Design notes on a minibinder for a DUF306 domain-containing protein

The target was a DUF306 domain-containing protein from Hyphomicrobiales; the chain used may be only one domain of it. Both chains below are numbered sequentially.

Target sequence: MSLDAARMPGSKRIPSLEIGDNGEGVLELWCKGGKGQFSVAGNTIIFVPGAMENRNCPPERAQADDDLLAALGDTATWRRQGDLVTLTGSKTLRFRLNTN

The site was mostly β-strand: Glu24, Gln37, Ser39 to Ala41, Thr44 and Ile46 to Gly50, bordered by loop residues Asn22, Gly42 and Thr75 and by Gly73 and Asp74 in a helix. Val40, Ala41, Ile46 and Val48 offered greasy surface, while Gln37, Ser39, Thr44 and exposed backbone offered hydrogen bonds.

The binder was a 69-residue minibinder with three helices, the first two facing the target.

Starting design: LREFFRNFIPKVRKLLGELKDAKEARRHLRNLEKALREVEVESEEEREAKLAAMSAFKRLKREWRRRLA

The two are predicted to dock like this:
Amino acid sequence: MSLDAARMPGSKRIPSLEIGDNGEGVLELWCKGGKGQFSVAGNTIIFVPGAMENRNCPPERAQADDDLLAALGDTATWRRQGDLVTLTGSKTLRFRLNTN
Amino acid sequence: LREFFRNFIPKVRKLLGELKDAKEARRHLRNLEKALREVEVESEEEREAKLAAMSAFKRLKREWRRRLA
């Protein structure tokens, strides 16, 4: 399952998630790239953060990446409405399904 | 990260409740336990939360196996 964050007109960079058949995730965040483990069954989704690449990220982007990882780790449910995939925990993350 | 560890086990229990195939469930449990073990922690507080989650995960696995018996 391949997901991109919901695109906005004029956006320069958006995070993306690629989830393999065995749940192996490849992430591109606001600055960093990384890996993690996804487990999906029914409406339940679990993300466990793995190794992250050390890129020389500006502090604001590093903080944004940490916030996104925390939100992903807090995700408990997912829902699909057409091409929109919503990951919900204490916060809600919106991604667009990449059908390319 | 502490919130992640605190909520991890309840989420795994919910995930298992949605799986009907024992082989599929065992694969998820194996992958999740490996992933949990590899989570990097930065503070003593996070380390204690990780250890507690790993212990609870082992108990969850024993409970799940007994339900299959």

On its helix 1, Phe4, Phe8, Lys11, Val12, Leu15 and Glu18 met the target; on helix 2, His28, Leu32 and Ala35 did. Everything reported here is computed: a structure prediction model supplied the complexes, and its interface score, not a laboratory assay, decided how each candidate fared.

The first candidate carried F4S, L15M and R27Y. Following these mutations, binding to the target was predicted to be reduced, so the starting design remained the working design. On helix 1, Phe4 had covered target Val48, Pro49 and Gly73; Ser4 only grazed Gly73 and Asp74. Met15 kept Ala41, Thr44 and Ile46 but lost Ser39 and Val40. Residue 27, on helix 2, brushed Asn22 before and after. The small, polar serine probably left greasy surface uncovered.

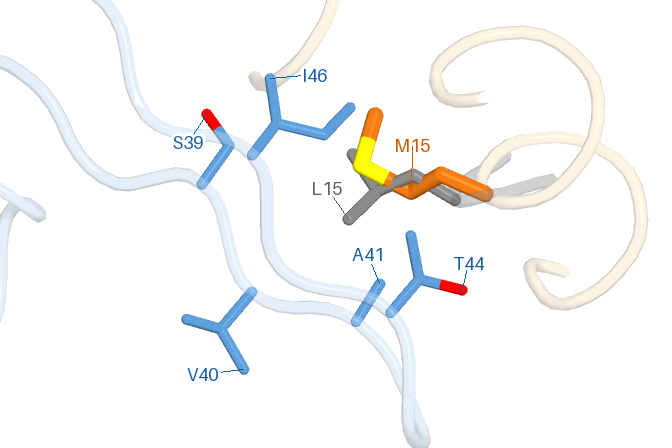
Close-up of L15M with target Ser39, Val40, Ala41, Thr44 and Ile46; the old side chain is gray, the new one orange and the target blue. The close-ups each come from a single predicted structure, whose polar contacts are dashed; the text goes by what most predictions agree on, which may be fewer bonds.

The next candidate combined N31K, L32Q and A35K, all on helix 2. In simulations of the complex, this variant was predicted to bind far less favorably than the working design, which was kept. Leu32 had sat against Ser39 and Ile46, Ala35 against Gln37 and Val48, and Asn31 near Asn22 and Gln37. The model could no longer place the binder reliably, so the new contacts cannot be read. Two added charges and a polar glutamine likely suited this greasy seam poorly.

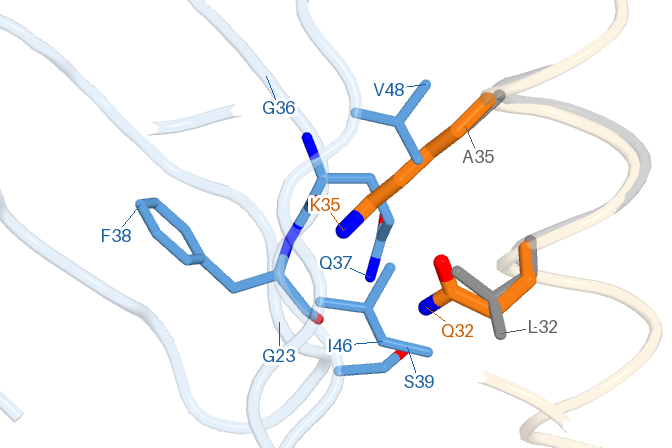
Close-up of A35K and L32Q, laid onto the earlier design's pose, with target Gln37, Ser39, Ile46 and Val48 among the residues drawn.

F4H, K11R and E18D followed, all on helix 1. They were predicted to leave the binder's hold on the target looser, and none was carried forward. His4 hydrogen-bonded to the backbone of Gly73 but lost Val48 and Pro49. Arg11 kept Lys11's contacts and added a salt bridge with Asp74. Asp18 kept its bond to Thr44 but lost those to the backbone of Gly42 and Asn43. The shorter acid may have reached less far; the extra salt bridge did not rescue the trio.

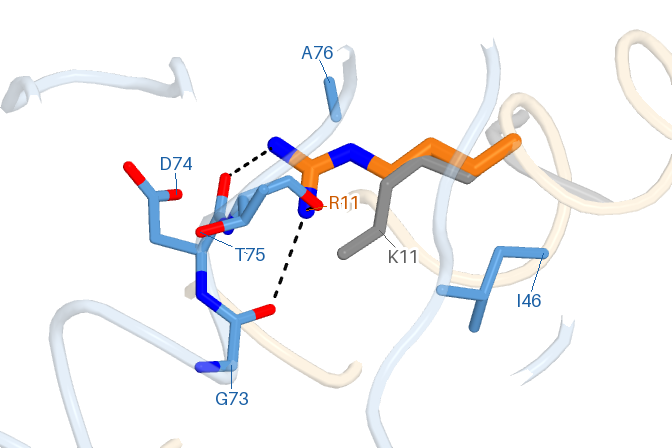
Close-up of K11R with target Ile46, Gly73, Asp74, Thr75 and Ala76.

L15M, L19V and H28A came next. Following them, binding to the target was predicted to be reduced, and the working design stood. Met15 again lost Ser39 and Val40. Val19, in the loop after helix 1, still touched Ala41. His28, on helix 2, had hydrogen-bonded to Ser39; Ala28 only skimmed that strand. Alanine has no side-chain group for such a bond, which probably contributed.

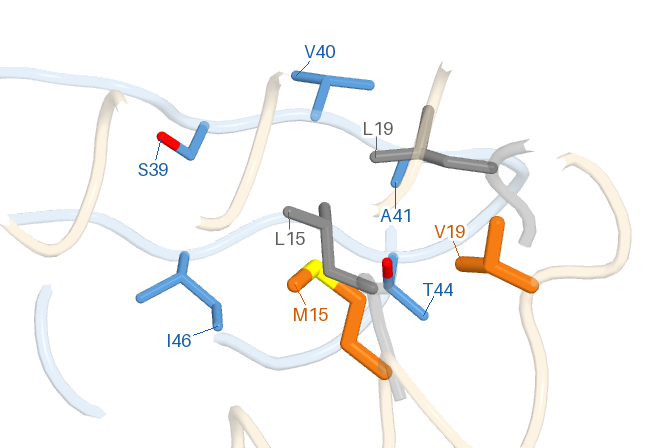
Close-up of L15M and L19V with target Ser39, Val40, Ala41, Thr44 and Ile46.

Another candidate carried L19S, K34R and E40P. In simulations of the complex, it was predicted to bind more favorably than the working design, and all three mutations were carried forward. Ser19 gave up most of Leu19's contact with Ala41. On helix 2, Arg34 hydrogen-bonded to Gln37, which Lys34 had not reached. In the loop beyond, Pro40 settled against Gly50, where Glu40 had made no lasting contact. These two gains plausibly helped, though the mutations were not separated.

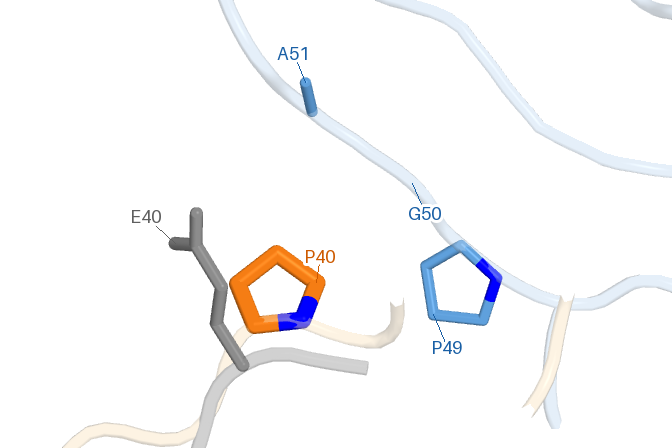
Close-up of E40P with target Pro49, Gly50 and Ala51.

On this new working design, R2L, K14A and A56G were tried. They were predicted to leave the hold on the target looser, and were dropped. Residue 2 on helix 1 and residue 56 on helix 3 had no lasting target contact before or after. Lys14 had grazed Thr44 and Thr77; Ala14 reached only Thr44. Unchanged Lys11 lost Ala76, and Glu18 lost hydrogen bonds to the backbone of Asn43 and Thr44. Those losses fit the result, but do not show which mutation caused it.

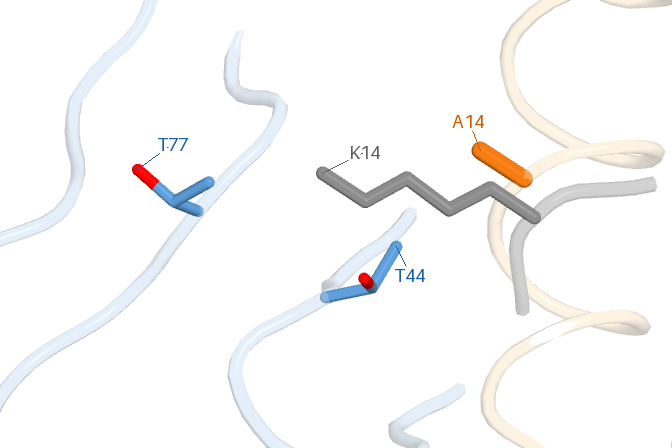
Close-up of K14A with target Thr44 and Thr77.

F8A, L15E and H28I were then combined. Following these mutations, binding to the target was predicted to be greatly reduced, and the working design was unchanged. Phe8 had covered Ile46 and Val48, Leu15 had spanned Ser39 to Ala41, Thr44 and Ile46, and His28 had touched Ser39 and bonded to the backbone of Val40. The model found no dependable placement for the variant. A negative charge at 15, amid greasy residues, was probably costly, as was losing the bulk of Phe8.

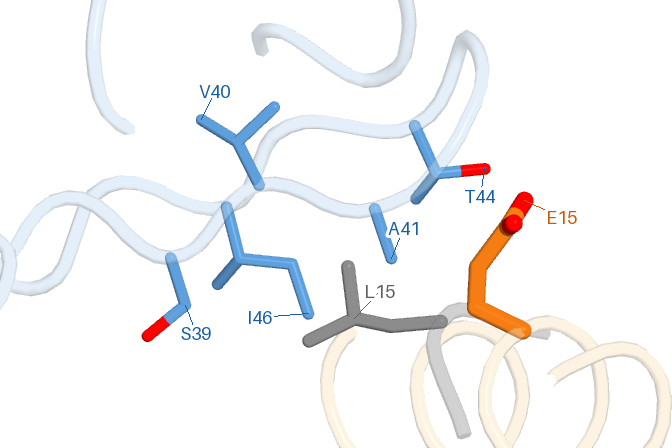
Close-up of L15E, laid onto the earlier design's pose, with target Ser39, Val40, Ala41, Thr44 and Ile46.

The next candidate held L1M, K11R and A56G. In simulations of the complex, it was predicted to bind more favorably than the working design, and all three were carried forward. Arg11 kept Ile46 and its bonds to the backbone of Gly73 and Thr75, but not Ala76. Met1, at the start of the chain, lost a faint touch on Pro49, and Gly56 remained away from the target. Phe8 also let go of Ile46. Arginine preserved the positive charge at 11, but the contacts do not explain the improvement.

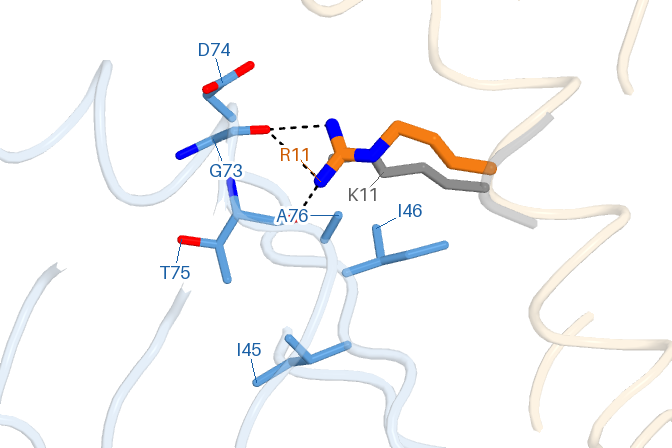
Close-up of K11R with target Ile45, Ile46, Gly73, Asp74, Thr75 and Ala76.

R27N, E38I and V39I were tested next. They were predicted to leave the hold on the target about as it was, and were not adopted. Asn27 gained a hydrogen bond to Asn22, which Arg27 had only brushed. Ile38, near the end of helix 2, lost Glu38's light touch on Pro49 and Gly50. In the following loop, Ile39 lay more firmly on Val48 than Val39 had, while Pro40 came away from Gly50. Gains and losses may simply have offset each other.

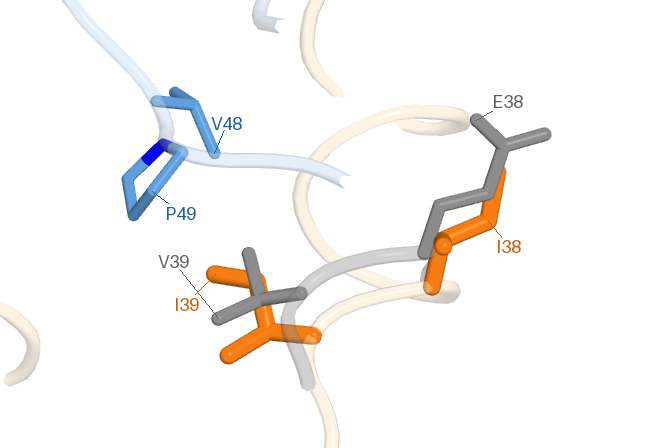
Close-up of V39I and E38I with target Val48 and Pro49.

K14A returned, now with K20G and E48R. Following these mutations, binding to the target was predicted to be enhanced, and the trio was carried forward. Ala14 lost Lys14's slight touch on Thr44. Residue 20, in the loop after helix 1, and residue 48, on helix 3, made no lasting target contact in either form. Glu18 lost its hydrogen bonds to Thr44 but stayed on Ala41. Nothing in these contacts accounts for the gain.

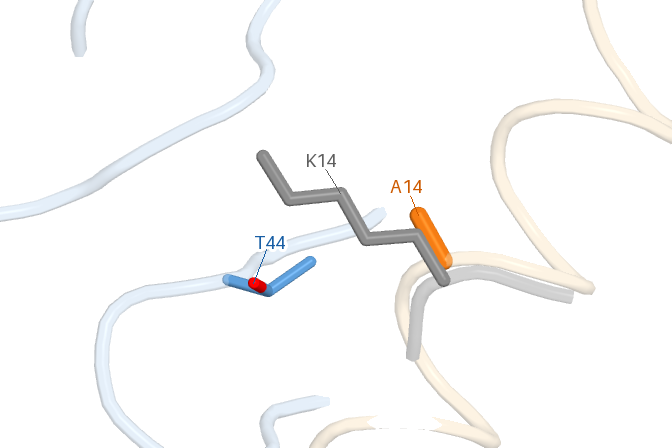
Close-up of K14A with target Thr44.

F4N, L15T and R34S came next. In simulations of the complex, this variant was predicted to bind less favorably than the working design, which was retained. Asn4 lost Val48, Pro49 and Gly73. Thr15 swapped Leu15's broad greasy contact for a hydrogen bond to Thr44, and Ser34 lost the bond to Gln37. Three smaller side chains probably left too much surface uncovered.

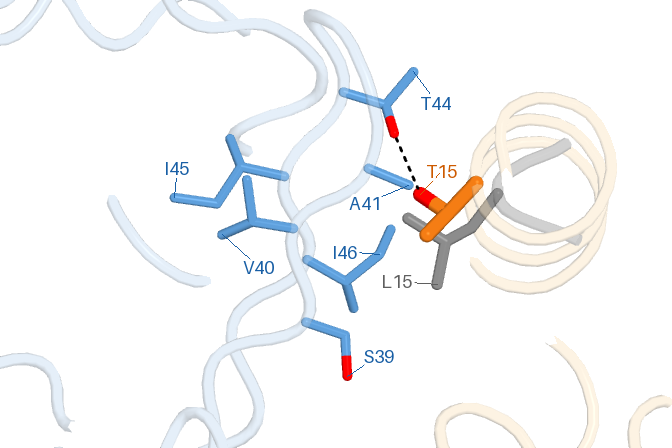
Close-up of L15T with target Ser39, Val40, Ala41, Thr44, Ile45 and Ile46.

E18A, S19A and A35V followed. They were predicted to leave the hold on the target looser, so the working design stood. Ala18 still met Ala41, Ala19 still grazed it, and Val35 kept Gln37 and Val48. Elsewhere, Asn31 lost its hydrogen bond to Asn22 and Arg34 its bond to Gln37. Those two losses may explain the weaker result better than the mutated residues' own contacts.

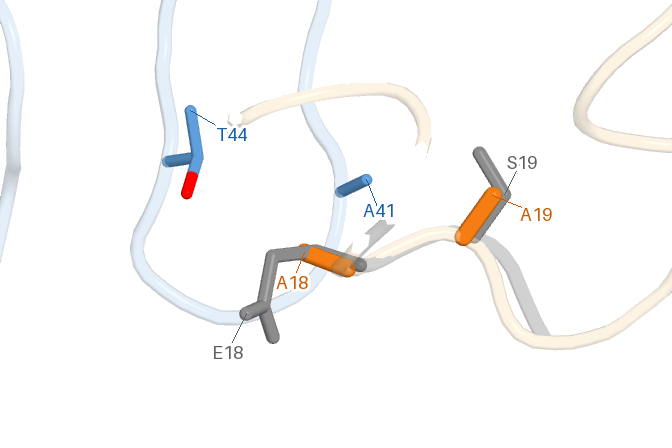
Close-up of E18A and S19A with target Ala41 and Thr44.

Helix 2 then received N31S, L32K and L36F. Following these mutations, binding to the target was predicted to be greatly reduced, and none was kept. Asn31 had hydrogen-bonded to Asn22, Leu32 had covered Ser39 and Ile46, and Leu36 had skimmed Val48. The variant's placement was too uncertain to read new contacts. Lysine at 32 put a charge against greasy Ile46, a likely contributor.

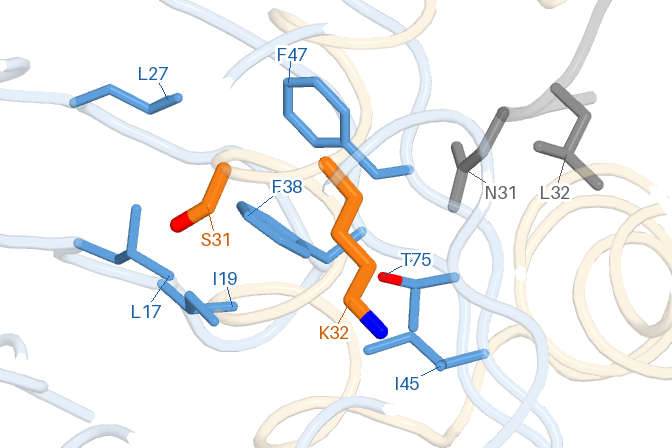
Close-up of L32K and N31S, laid onto the earlier design's pose, with target Phe38, Ile45, Phe47 and Thr75 among the residues drawn.

The next candidate joined L15M, E18Y and V39Y. In simulations of the complex, it was predicted to bind far less favorably than the working design, which remained in place. Met15 kept most of Leu15's surface, exchanging Thr44 for Ile45. Tyr18 touched Ala41 and Thr44, and Tyr39 lay on Pro49. Contact was hardly scarce, so the contacts do not explain so large a drop.

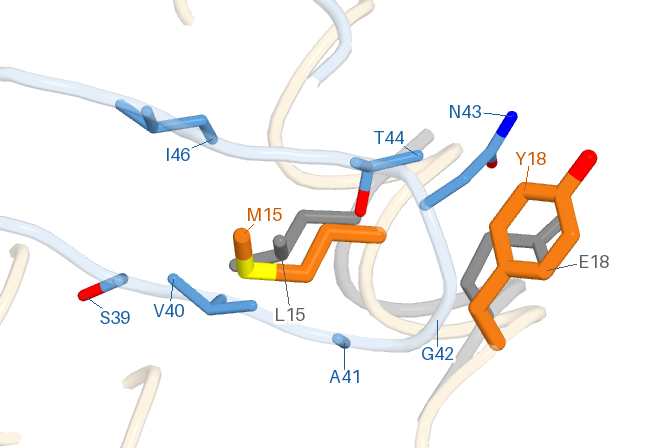
Close-up of L15M and E18Y with target Ser39, Val40, Ala41, Thr44 and Ile46 among the residues drawn.

L32F, A35V and P40N were combined next. They were predicted to leave the hold on the target much looser, and were set aside. Phe32 and Val35 met the same target residues as Leu32 and Ala35 had. Asn40, however, lost Gly50, and Phe8 lost Val48. The bulkier side chains on helix 2 may have fitted less comfortably, even with their own contacts intact.

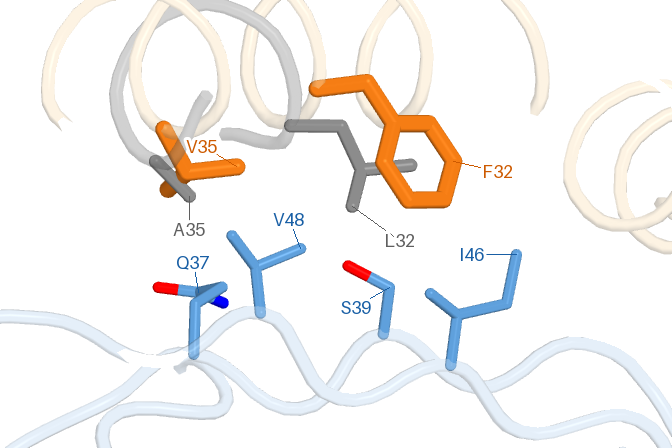
Close-up of L32F and A35V with target Gln37, Ser39, Ile46 and Val48.

F8M, R27Y and N31D were then tried. Following these mutations, binding to the target was predicted to be greatly reduced, and the working design was kept. Met8 moved from Val48 to Ile46. Tyr27 lost the light touch on Asn22, and Asp31 lost the hydrogen bond Asn31 had made there. Arg34 and Pro40 also lost Gln37 and Gly50. Losing the aromatic ring at 8 and the neutral amide at 31 may both have mattered.

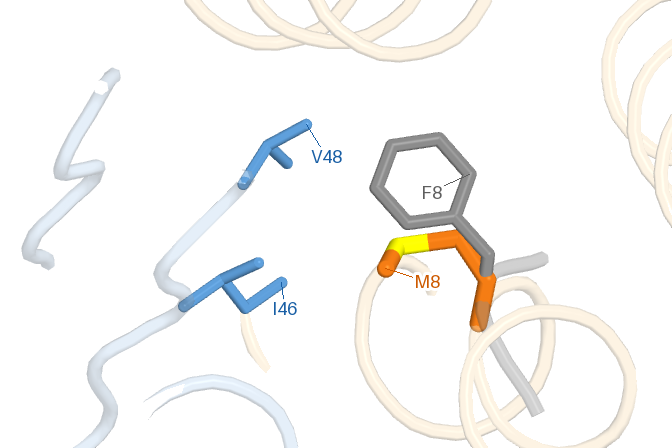
Close-up of F8M with target Ile46 and Val48.

Another candidate carried E18Q, L32F and R34Q. In simulations of the complex, it was predicted to bind far less favorably than the working design, and was not adopted. Gln18 gained hydrogen bonds to Thr44 and the backbone of Asn43, and Phe32 added Val48. Against that, Gln34 lost Arg34's bond to Gln37, Asn31 lost Asn22, and Phe8 lost Val48. The shorter, uncharged glutamine at 34 probably could not replace arginine.

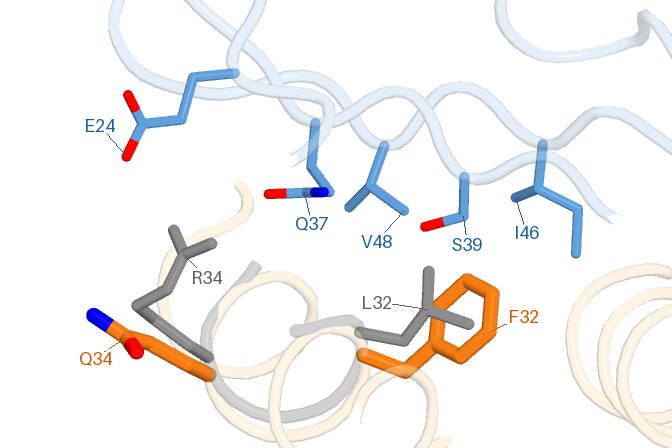
Close-up of L32F and R34Q with target Glu24, Gln37, Ser39, Ile46 and Val48.

F4V, S19I and V39W came next. They were predicted to leave the hold on the target much looser, and were discarded. Val4 only grazed Gly73, giving up Val48 and Pro49. Ile19 rested on Ala41 and Trp39 on Pro49, but His28 lost its bond to the backbone of Val40. Valine is greasy yet smaller than phenylalanine, so it probably could not fill the same space.

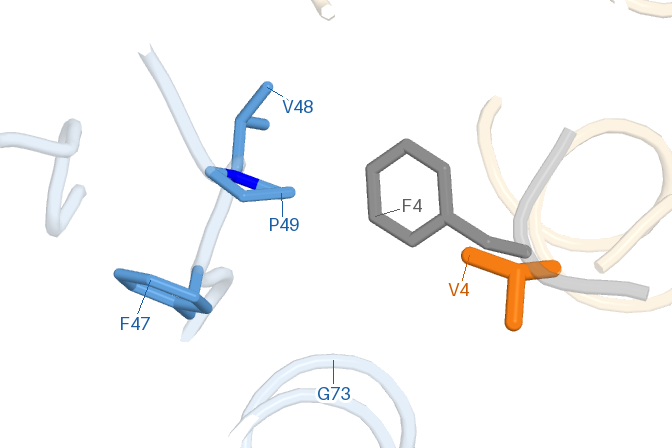
Close-up of F4V with target Phe47, Val48, Pro49 and Gly73.

The last candidate held L32M, A35F and E38Y. Following these mutations, binding to the target was predicted to be greatly reduced, and the working design stood. Met32 added Val48, and Phe35 spread over Glu24, Gly36, Gln37, Val48 and Gly50. Tyr38 made no lasting contact, while Asn31, Arg34 and Pro40 lost Asn22, Gln37 and Gly50. The large ring at 35 may have gained surface at its neighbors' expense.

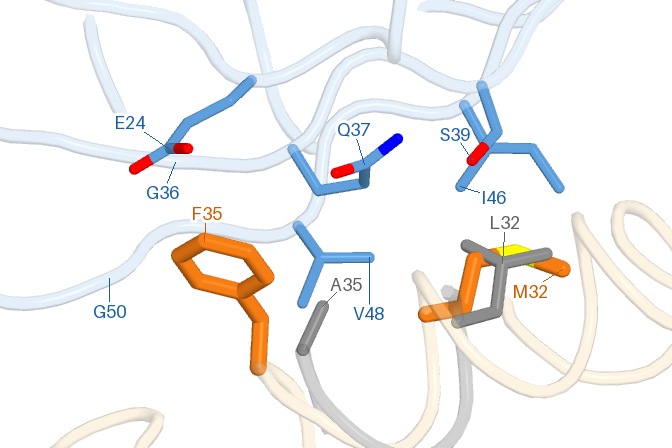
Close-up of A35F and L32M with target Glu24, Gln37, Ser39, Ile46, Val48 and Gly50 among the residues drawn.

The best design overall was therefore the one that took up K14A, K20G and E48R, on top of L19S, K34R, E40P, L1M, K11R and A56G. It was predicted to bind far more favorably than the starting design, with a confidently modelled interface.

Final design: MREFFRNFIPRVRALLGESGDAKEARRHLRNLERALREVPVESEEERRAKLAAMSGFKRLKREWRRRLA

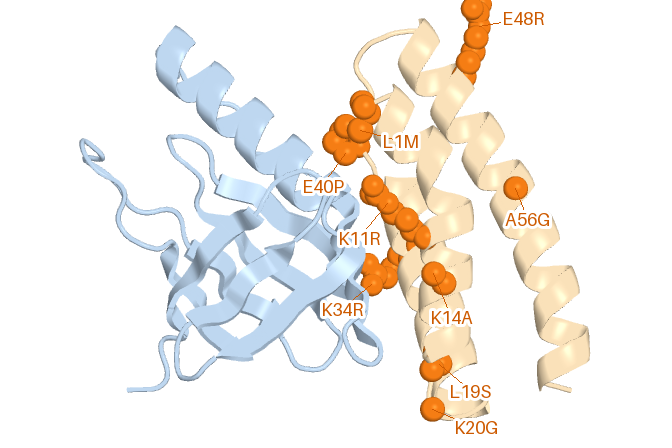
The whole final complex, with the target pale blue, the binder pale orange and the side chains that differ from the start shown as orange spheres.

The predictions favor a greasy helix 1 laid along the target's strands. Phe4 covers Val48, Pro49 and Gly73, Phe8 reaches Val48, Val12 meets Ile46, and Leu15 spans Ser39 to Ile46. Every replacement tried at 4, 8 or 15 came in a losing candidate, whether smaller, polar, charged or, at 15, merely methionine. Position 11 suits a positive charge: arginine appeared in both a losing and a winning set.

On helix 2, the predictions favor leucine at 32 and small alanine at 35, beside His28 on Ser39 and the backbone of Val40. Asn31 and Arg34 add hydrogen bonds to Asn22 and Gln37, and Pro40 rests on Gly50. Charge at 32 or 35 is best avoided, and extra bulk there brought no predicted gain. At 18, glutamate outlasted every substitute, and at 19 serine fared better than the greasy residues or alanine, though for reasons the contacts leave unclear.

Two cautions remain. More contact did not reliably mean better predicted binding. And because mutations always came in threes, no single one is proven: K14A and A56G each appeared in a losing set and later in a winning one, so their partners, or the design around them, mattered.